Client: My target is a domain of collagen alpha-1(XXI), UniProt Q96P44: GFDILLGLDVNKKVKKRIQLSPKKIKGYEVTSKVDLSELTSNVFPEGLPPSYVFVSTQRFKVKKIWDLWRILTIDGRPQIAVTLNGVDKILLFTTTSVINGSQVVTFANPQVKTLFDEGWHQIRLLVTEQDVTLYIDDQQIENKPLHPVLGILINGQTQIGKYSGKEETVQFDVQKLRIYCDP

My starting nanobody is: EVQLVESGGGVVQPGGSLRLSCAASGFTFSDYALYWYRQAAGIERELIASIYSGGSTNYVDSVKGRFTISRDNSENTMYLQMNSLRAEDTGLYYCARIEYDYVWGSYEYFDYWGQGTLVTVSS

Predicted starting complex, target first:
């Protein structure tokens, strides 16, 4: 698997920690002054497989639209993104598509609103060649179809915690941000 | 009223150098990635370089090693240093800010462009 927090050097870039006890660190407090970006070729040198699992554990107070994780083309367009829309309290998943280059899947089930309660939540997206399934806190929420995907271009940037369409860092707390591949 | 104004174009011989500037106003400069594009006659605009707010850069293969993109956030200005210029580098050079937003499950793209500055490489 891929640890996106490790891939973006979060442990070196983020100084503030969230501790449970003197010797147990639970996560990172990301401030707006931190830039969590890296060349995609350094994080995913072989790209991503068509099937994978995205897992994140975060809490946030942001009420705007922001990308928890995104992989951009060289000209700054999203190829993959997990987007938290704080205005409508929904989750959007963007991936590549043989039709029109990209596709966006909207998860608007009322249970998705729990992500926006300022508490810790786990998001799991199970991505296959045919569909994507959203789990929140180990509960399956919704399964939605996908058009066939393309591979990603690795010549742009991989980023976490950015406002959609901008380079401004979102203030949020994160424990886990990982990709699991089906080896 | 986003404004992008390019300058520094001119006529130069092969092997020469030019430095282009893009002065930006009407937005918080440091919040955005910025791009240089060029357009030769009869060809669509092509991306040549990008620079992100944290200073990391990307280049297309045809300019790698010859062109350097940079930004000065205190002066709201992006630069393109062009060295070892070739005849095929002739064209109109644009700076750009490309923005997207989600609207009901789709992307809407908003492109902001300058007027361009002409670079001519000829003997």
């Amino acid at each position: 698997g891929f640890d996106i927090l490790l891939g973006l050097d979060v442990n070196k870039k983020v100084k503030k920690r969230i501790q449970l006890s003197p010797k147990k660190i639970k996560g990172y407090e990301v401030t707006s002054k931190v830039d969590l970006s890296e060349l995609t070729s350094n994080v995913f040198p072989e790209g991503l497989p068509p099937s994978y699992v995205f897992v994140s554990t975060q809490r946030f107070k942001v009420k705007k639209i922001w990308d928890l994780w995104r992989i951009l083309t060289i000209d700054g367009r999203p190829q993959i993104a997990v987007t938290l829309n704080g205005v409508d309290k929904i989750l959007l998943f963007t991936t590549t598509s043989v039709i029109n280059g990209s596709q966006v899947v909207t998860f608007a089930n009322p249970q998705v609103k729990t992500l926006f309660d300022e508490g810790w939540h786990q998001i799991r997206l199970l991505v296959t060649e045919q569909d994507v399934t959203l789990y929140i806190d180990d509960q399956q929420i919704e399964n939605k179809p996908l058009h066939p995907v393309l591979g990603i271009l690795i010549n742009g940037q991989t980023q976490i915690g950015k406002y959609s369409g901008k380079e401004e860092t979102v203030q949020f707390d994160v424990q886990k941000l990982r990709i699991y591949c089906d080896p | 009223e986003v404004q992008l104004v390019e300058s520094g174009g001119g006529v130069v011989q092969p092997g020469g150098s030019l430095r282009l500037s893009c002065a930006a106003s009407g937005f918080t400069f440091s919040d955005y990635a910025l791009y240089w594009y060029r357009q030769a006659a009869g060809i669509e605009r092509e991306l040549i370089a990008s620079i992100y707010s944290g200073g990391s850069t990307n280049y297309v293969d045809s300019v790698k090693g010859r062109f350097t993109i940079s930004r000065d956030n205190s002066e709201n200005t992006m630069y393109l240093q062009m060295n070892s210029l070739r005849a095929e580098d002739t064209g109109l050079y644009y700076c750009a800010r490309i923005e997207y937003d989600y609207v009901w499950g789709s992307y809407e793209y908003f492109d902001y462009w300058g007027q361009g500055t002409l670079v001519t490489v000829s003997s």

Where do they meet?

Consultant: On the target's strands and loops. CDR1 lies against target K166 and E167, CDR2 against target I74 and Q157, and the CDR3 tyrosines cover target R77, P78, L92 and V104. Numbering is sequential along each chain, and residues are the binder's unless marked as the target's. Every structure and outcome here is a computed view of the interface, with no lab measurement behind it.

Client: After I98V+W104E, does binding go down?

Consultant: No, predicted binding goes up, so this variant becomes the reference, the design we build on. In CDR3, I98 grazes target D75 and R77, while the smaller V98 grazes only the aspartate. Neither residue at 104 makes steady contact, so the contacts leave the gain unexplained.

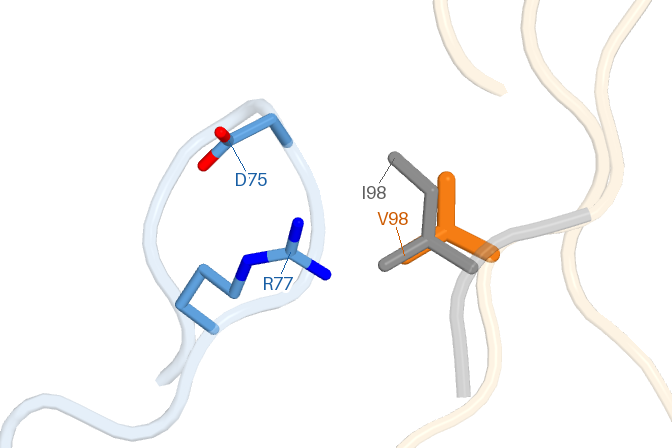
I98V beside target D75 and R77, with the old side chain gray, the new one orange and target residues blue. The close-ups each come from a single predicted structure, whose polar contacts are dashed; the text follows the consensus of the predictions, so the two can differ.

Client: What happens if we go with D31Y+Y52L+Y107K?

Consultant: Predicted binding gets far weaker, with no reliable placement of the binder. In the reference, D31 shares a backbone hydrogen bond with target E167, Y52 rests on target Q157 and E167, and Y107 covers target P78, T94 and V104. Losing two aromatic rings may be the cause, but no mutation is isolated.

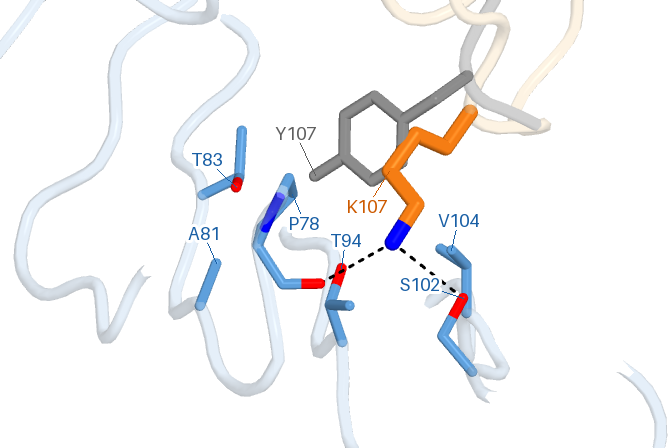
Y107K among target P78, T94 and V104.

Client: Is D31N+D111W something I'd regret ordering?

Consultant: Not really; predicted binding is about unchanged, and the reference stays. N31 keeps the backbone bond and replaces charge repulsion with a hydrogen bond to target E168. In CDR3, W111 only brushes the target, as D111 does. The added contacts bring no net benefit.

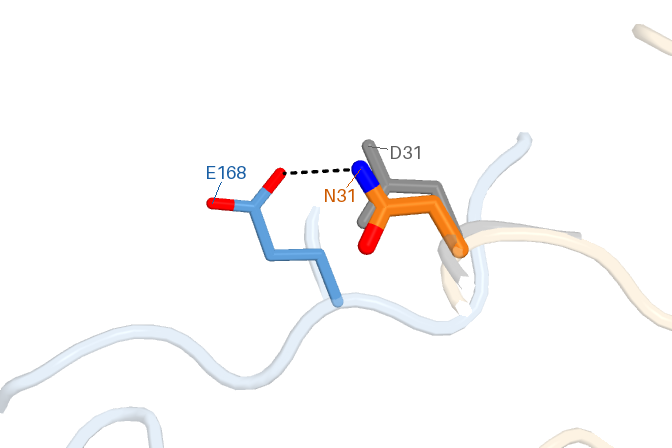
D31N next to target E168.

Client: Would you expect D101T+E104W+E108K to destabilise the complex?

Consultant: No, I'd expect it to be stabilised, and this becomes the reference. The restored W104 skims target T106, while positions 101 and 108 have no steady contact before or after. Removing three acids from CDR3 may suit a site rich in carboxylates.

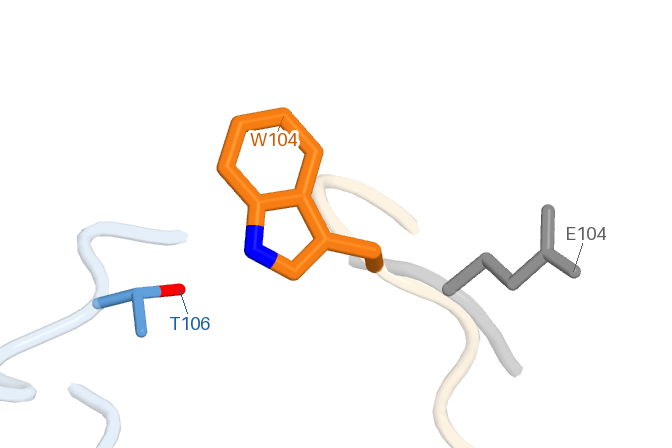
E104W near target T106.

Client: Assume A33Q+T101D+K108E were introduced. Is binding predicted to drop?

Consultant: Yes, sharply, and no dependable pose emerges. A33 in CDR1 sits against target E167, where glutamine may be too long. The two returning acids could equally be responsible.

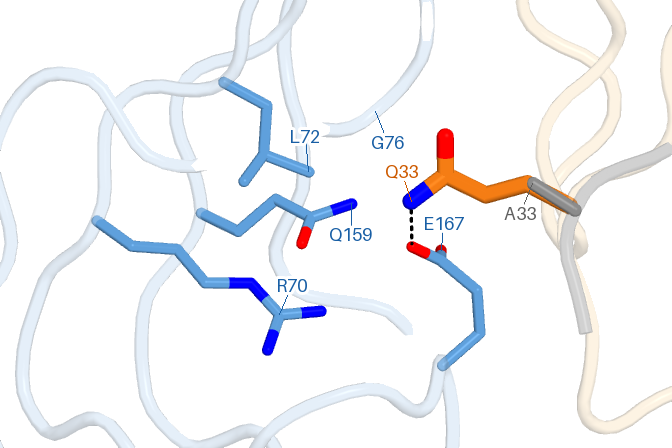
A33Q among target R70, L72, Q159 and E167.

Client: Does binding go down after S56N?

Consultant: No, it is predicted to go up, and N56 joins the reference. In CDR2, S56 hardly reaches target Q157. The longer asparagine lies against it and forms a hydrogen bond, which probably explains the gain.

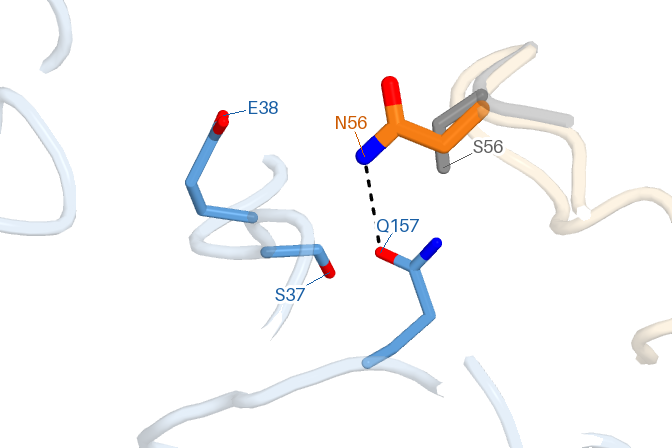
S56N beside target S37, E38 and Q157.

Client: What happens with S53Y+Y102L?

Consultant: Very little in predicted binding, so neither is kept. In CDR3, Y102 contacts target I65 and L92, whereas leucine meets target T83, L92 and V104. In CDR2, Y53 has less contact with target E167 than serine does, and Y100 loses its hydrogen bond to target D67. Gains and losses may cancel.

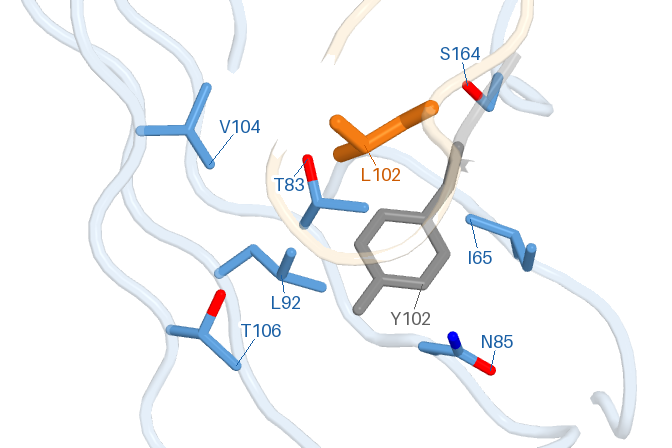
Y102L among target I65, T83, L92 and V104.

Client: Would I regret ordering D31S?

Consultant: Not really; computed binding is level, and the reference keeps D31. Serine removes a negative charge near target E168 and preserves the bond to target E167, which needs only backbone atoms.

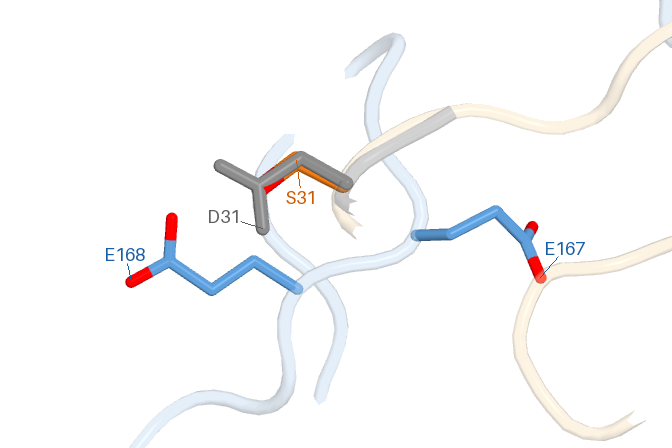
D31S beside target E167 and E168.

Client: Would you expect N56R+T101D+K108E to destabilise the complex?

Consultant: Yes, the modelled complex is much less stable. R56 gains a salt bridge to target E38 but approaches the positive target K13, and both positions 56 and 58 lose hydrogen bonds to target Q157. D101 and E108 make no steady contact, yet they appear in a second large drop, so their charge is also suspect.

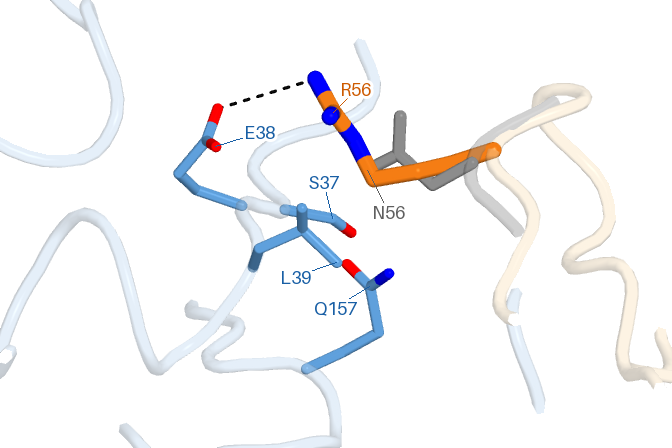
N56R near target E38, L39 and Q157.

Client: Assume A33S+N58Y+V98K were introduced. Is binding predicted to drop?

Consultant: No, it's predicted to rise, and all three enter the reference. Where alanine merely touches target E167, S33 hydrogen-bonds to it and to target Q157. Y58 in CDR2 gives up asparagine's hydrogen bonds and lies against target I74 and N155. K98 reaches the acidic target D75 better than valine, though it nears target R77. Any of them could be contributing.

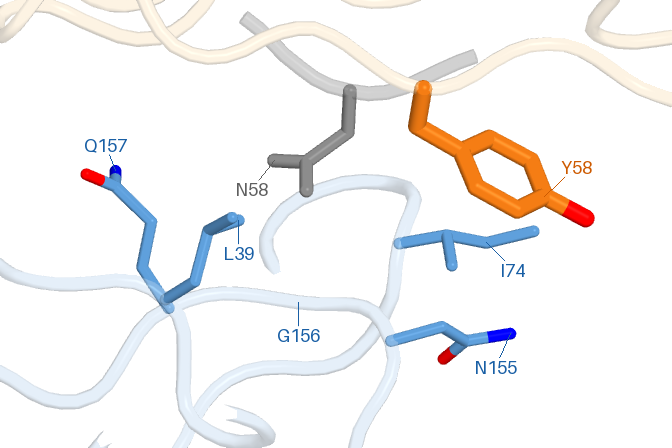
N58Y beside target I74, N155 and Q157.

Client: After Y32Q, does binding go down?

Consultant: Yes, predicted binding falls. Y32 in CDR1 spans target K166, E167 and E168, hydrogen-bonding to the last, while glutamine just grazes target E167. That loop seems to need the ring's broad surface.

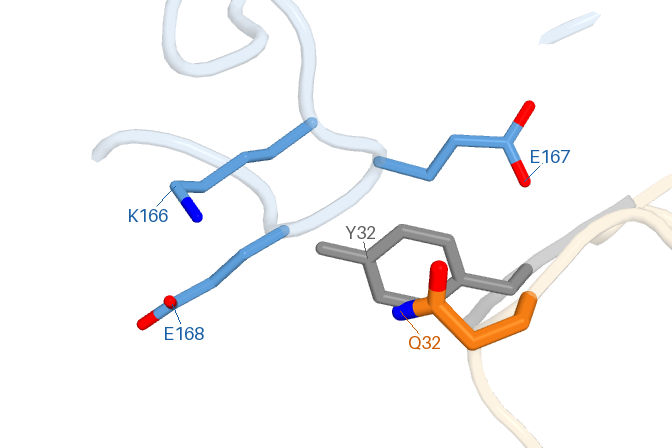
Y32Q against target K166, E167 and E168.

Client: What happens if we go with D31S on this reference?

Consultant: Predicted binding is roughly unchanged, so it isn't adopted. D31 now lacks its backbone bond and simply sits near target E168. Serine removes that repulsion but scarcely touches target E167.

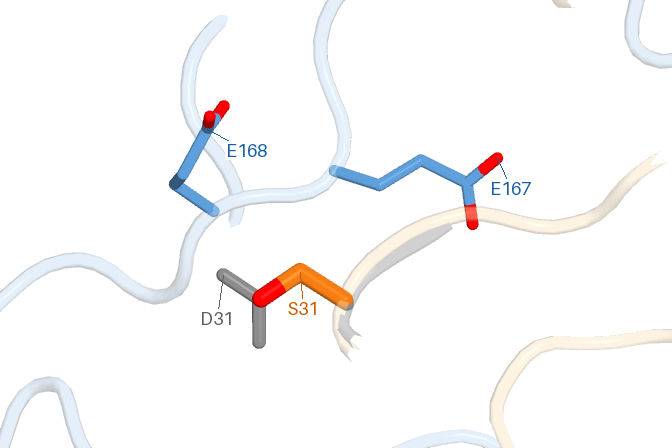
D31S near target E167 and E168.

Client: Is N56Y something I'd regret ordering?

Consultant: Probably; predicted binding gets worse. N56 now rests on target L39, and tyrosine keeps that contact while adding a hydrogen bond to target E38. However, Y32 loses its contact with target K166 and its bond to target E168, so the bulkier residue may shift the binder.

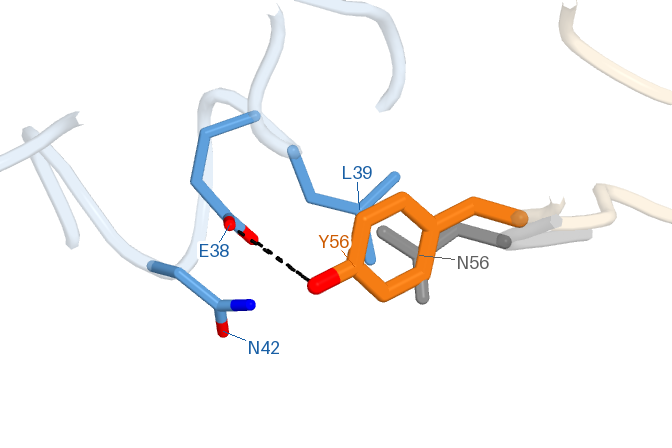
N56Y beside target E38, L39 and N42.

Client: Would you expect D31S+Y109T to destabilise the complex?

Consultant: No, I'd expect slight stabilisation, and both join the reference. S31 again removes the repulsion, and T109 keeps tyrosine's contact with target R77. Elsewhere in CDR3, Y100 bonds to target D67 and Y102 gains target T83 and S164, while Y107 leaves target T94 and V104. Since D31S alone is neutral, Y109T or the pairing probably matters.

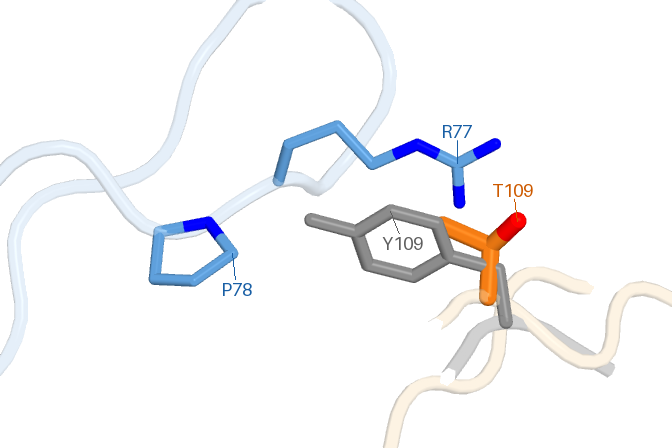
Y109T beside target R77 and P78.

Client: Assume N56H+T101K were introduced. Is binding predicted to drop?

Consultant: Yes, it's predicted to drop. H56 keeps target L39 and adds a hydrogen bond to target E38, while K101, like threonine, has no steady contact. E99 loses its salt bridge to target K166, perhaps because the new lysine disturbs CDR3.

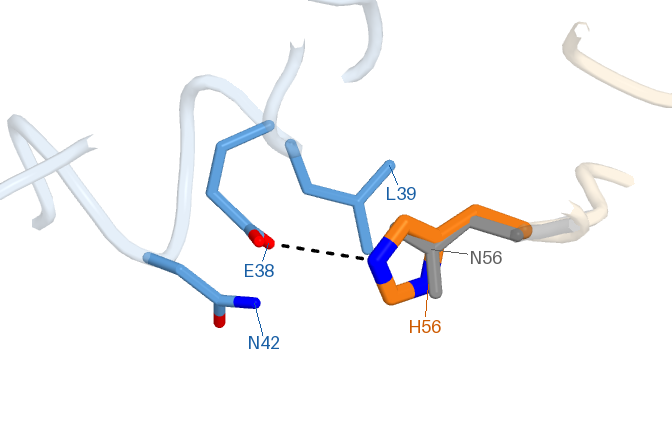
N56H near target E38, L39 and N42.

Client: Does binding go down after Y52R+Y58H+D111E?

Consultant: Yes, predicted binding falls a long way. R52 forms salt bridges with target D35 and E167, but loses tyrosine's contact with target L39 and approaches the positive target K162. H58 keeps the same partners as Y58. E111 loses aspartate's salt bridge to target R77, and Y32 lets go of target E167 and E168. The new charge pairs apparently cannot repay those losses.

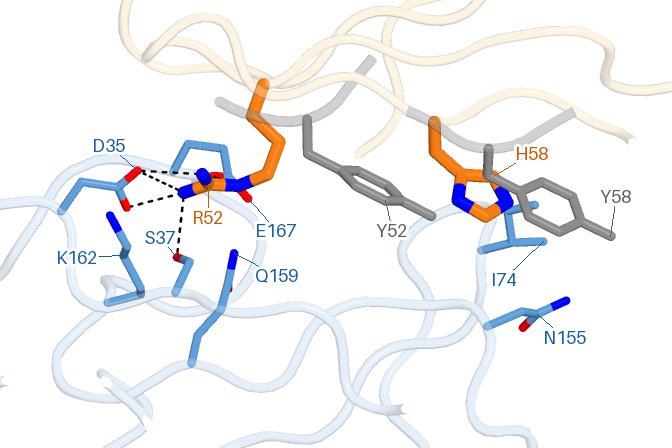
Y52R+Y58H among target D35, I74, N155, K162 and E167.

Client: What happens with S50A+N56H?

Consultant: Predicted binding improves slightly, and both are kept. A50 in CDR2 loses serine's hydrogen bond to the backbone of target I74, but Y52 forms one instead. H56 again holds target L39 and bonds to target E38. That hints at T101K as the earlier problem, though histidine is never tested alone.

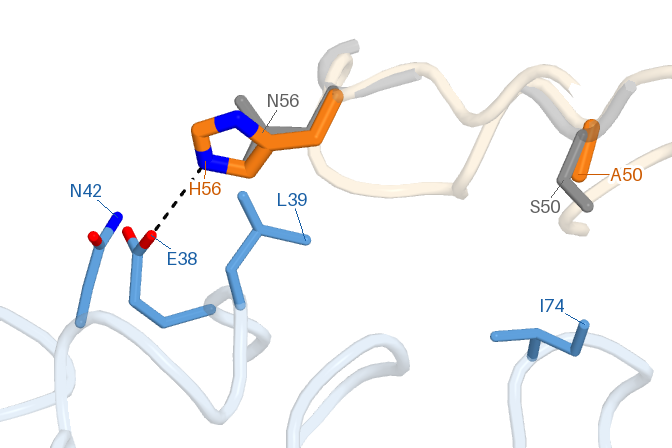
S50A+N56H beside target E38, L39, N42 and I74.

Client: Which design is best overall?

Consultant: That last variant, predicted to bind far better than the start: EVQLVESGGGVVQPGGSLRLSCAASGFTFSSYSLYWYRQAAGIERELIAAIYSGGHTYYVDSVKGRFTISRDNSENTMYLQMNSLRAEDTGLYYCARKEYTYVWGSYKTFDYWGQGTLVTVSS

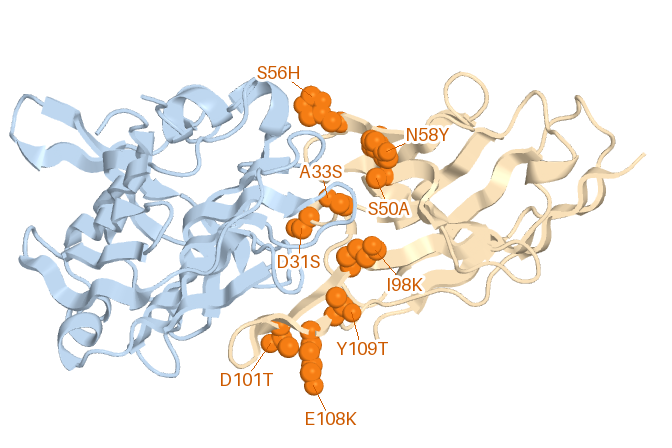
The final complex, with the target pale blue, the binder pale orange and side chains that differ from the start as orange spheres.

Client: So what does this target want from a binder?

Consultant: The predictions favor aromatic cover, most clearly Y32 across target K166 to E168. Y52 and Y58 cover target L39 and I74, while Y100, Y102 and Y107 cover the patch around target P78, L92 and V104, although leucine seems tolerable at 102.

They also favor a small hydrogen-bonding residue at 33, facing target Q157 and E167, and a medium polar one, asparagine or histidine, at 56. Position 31 is forgiving. Acids appear useful where they have partners, as E99 does with target K166 and D111 with target R77.

Avoid glutamine at 32 and tyrosine at 56. On the weaker evidence of combined mutations, also avoid acids at 101 and 108, lysine at 101, glutamine at 33, arginine at 56, and replacing the rings at 52 and 107.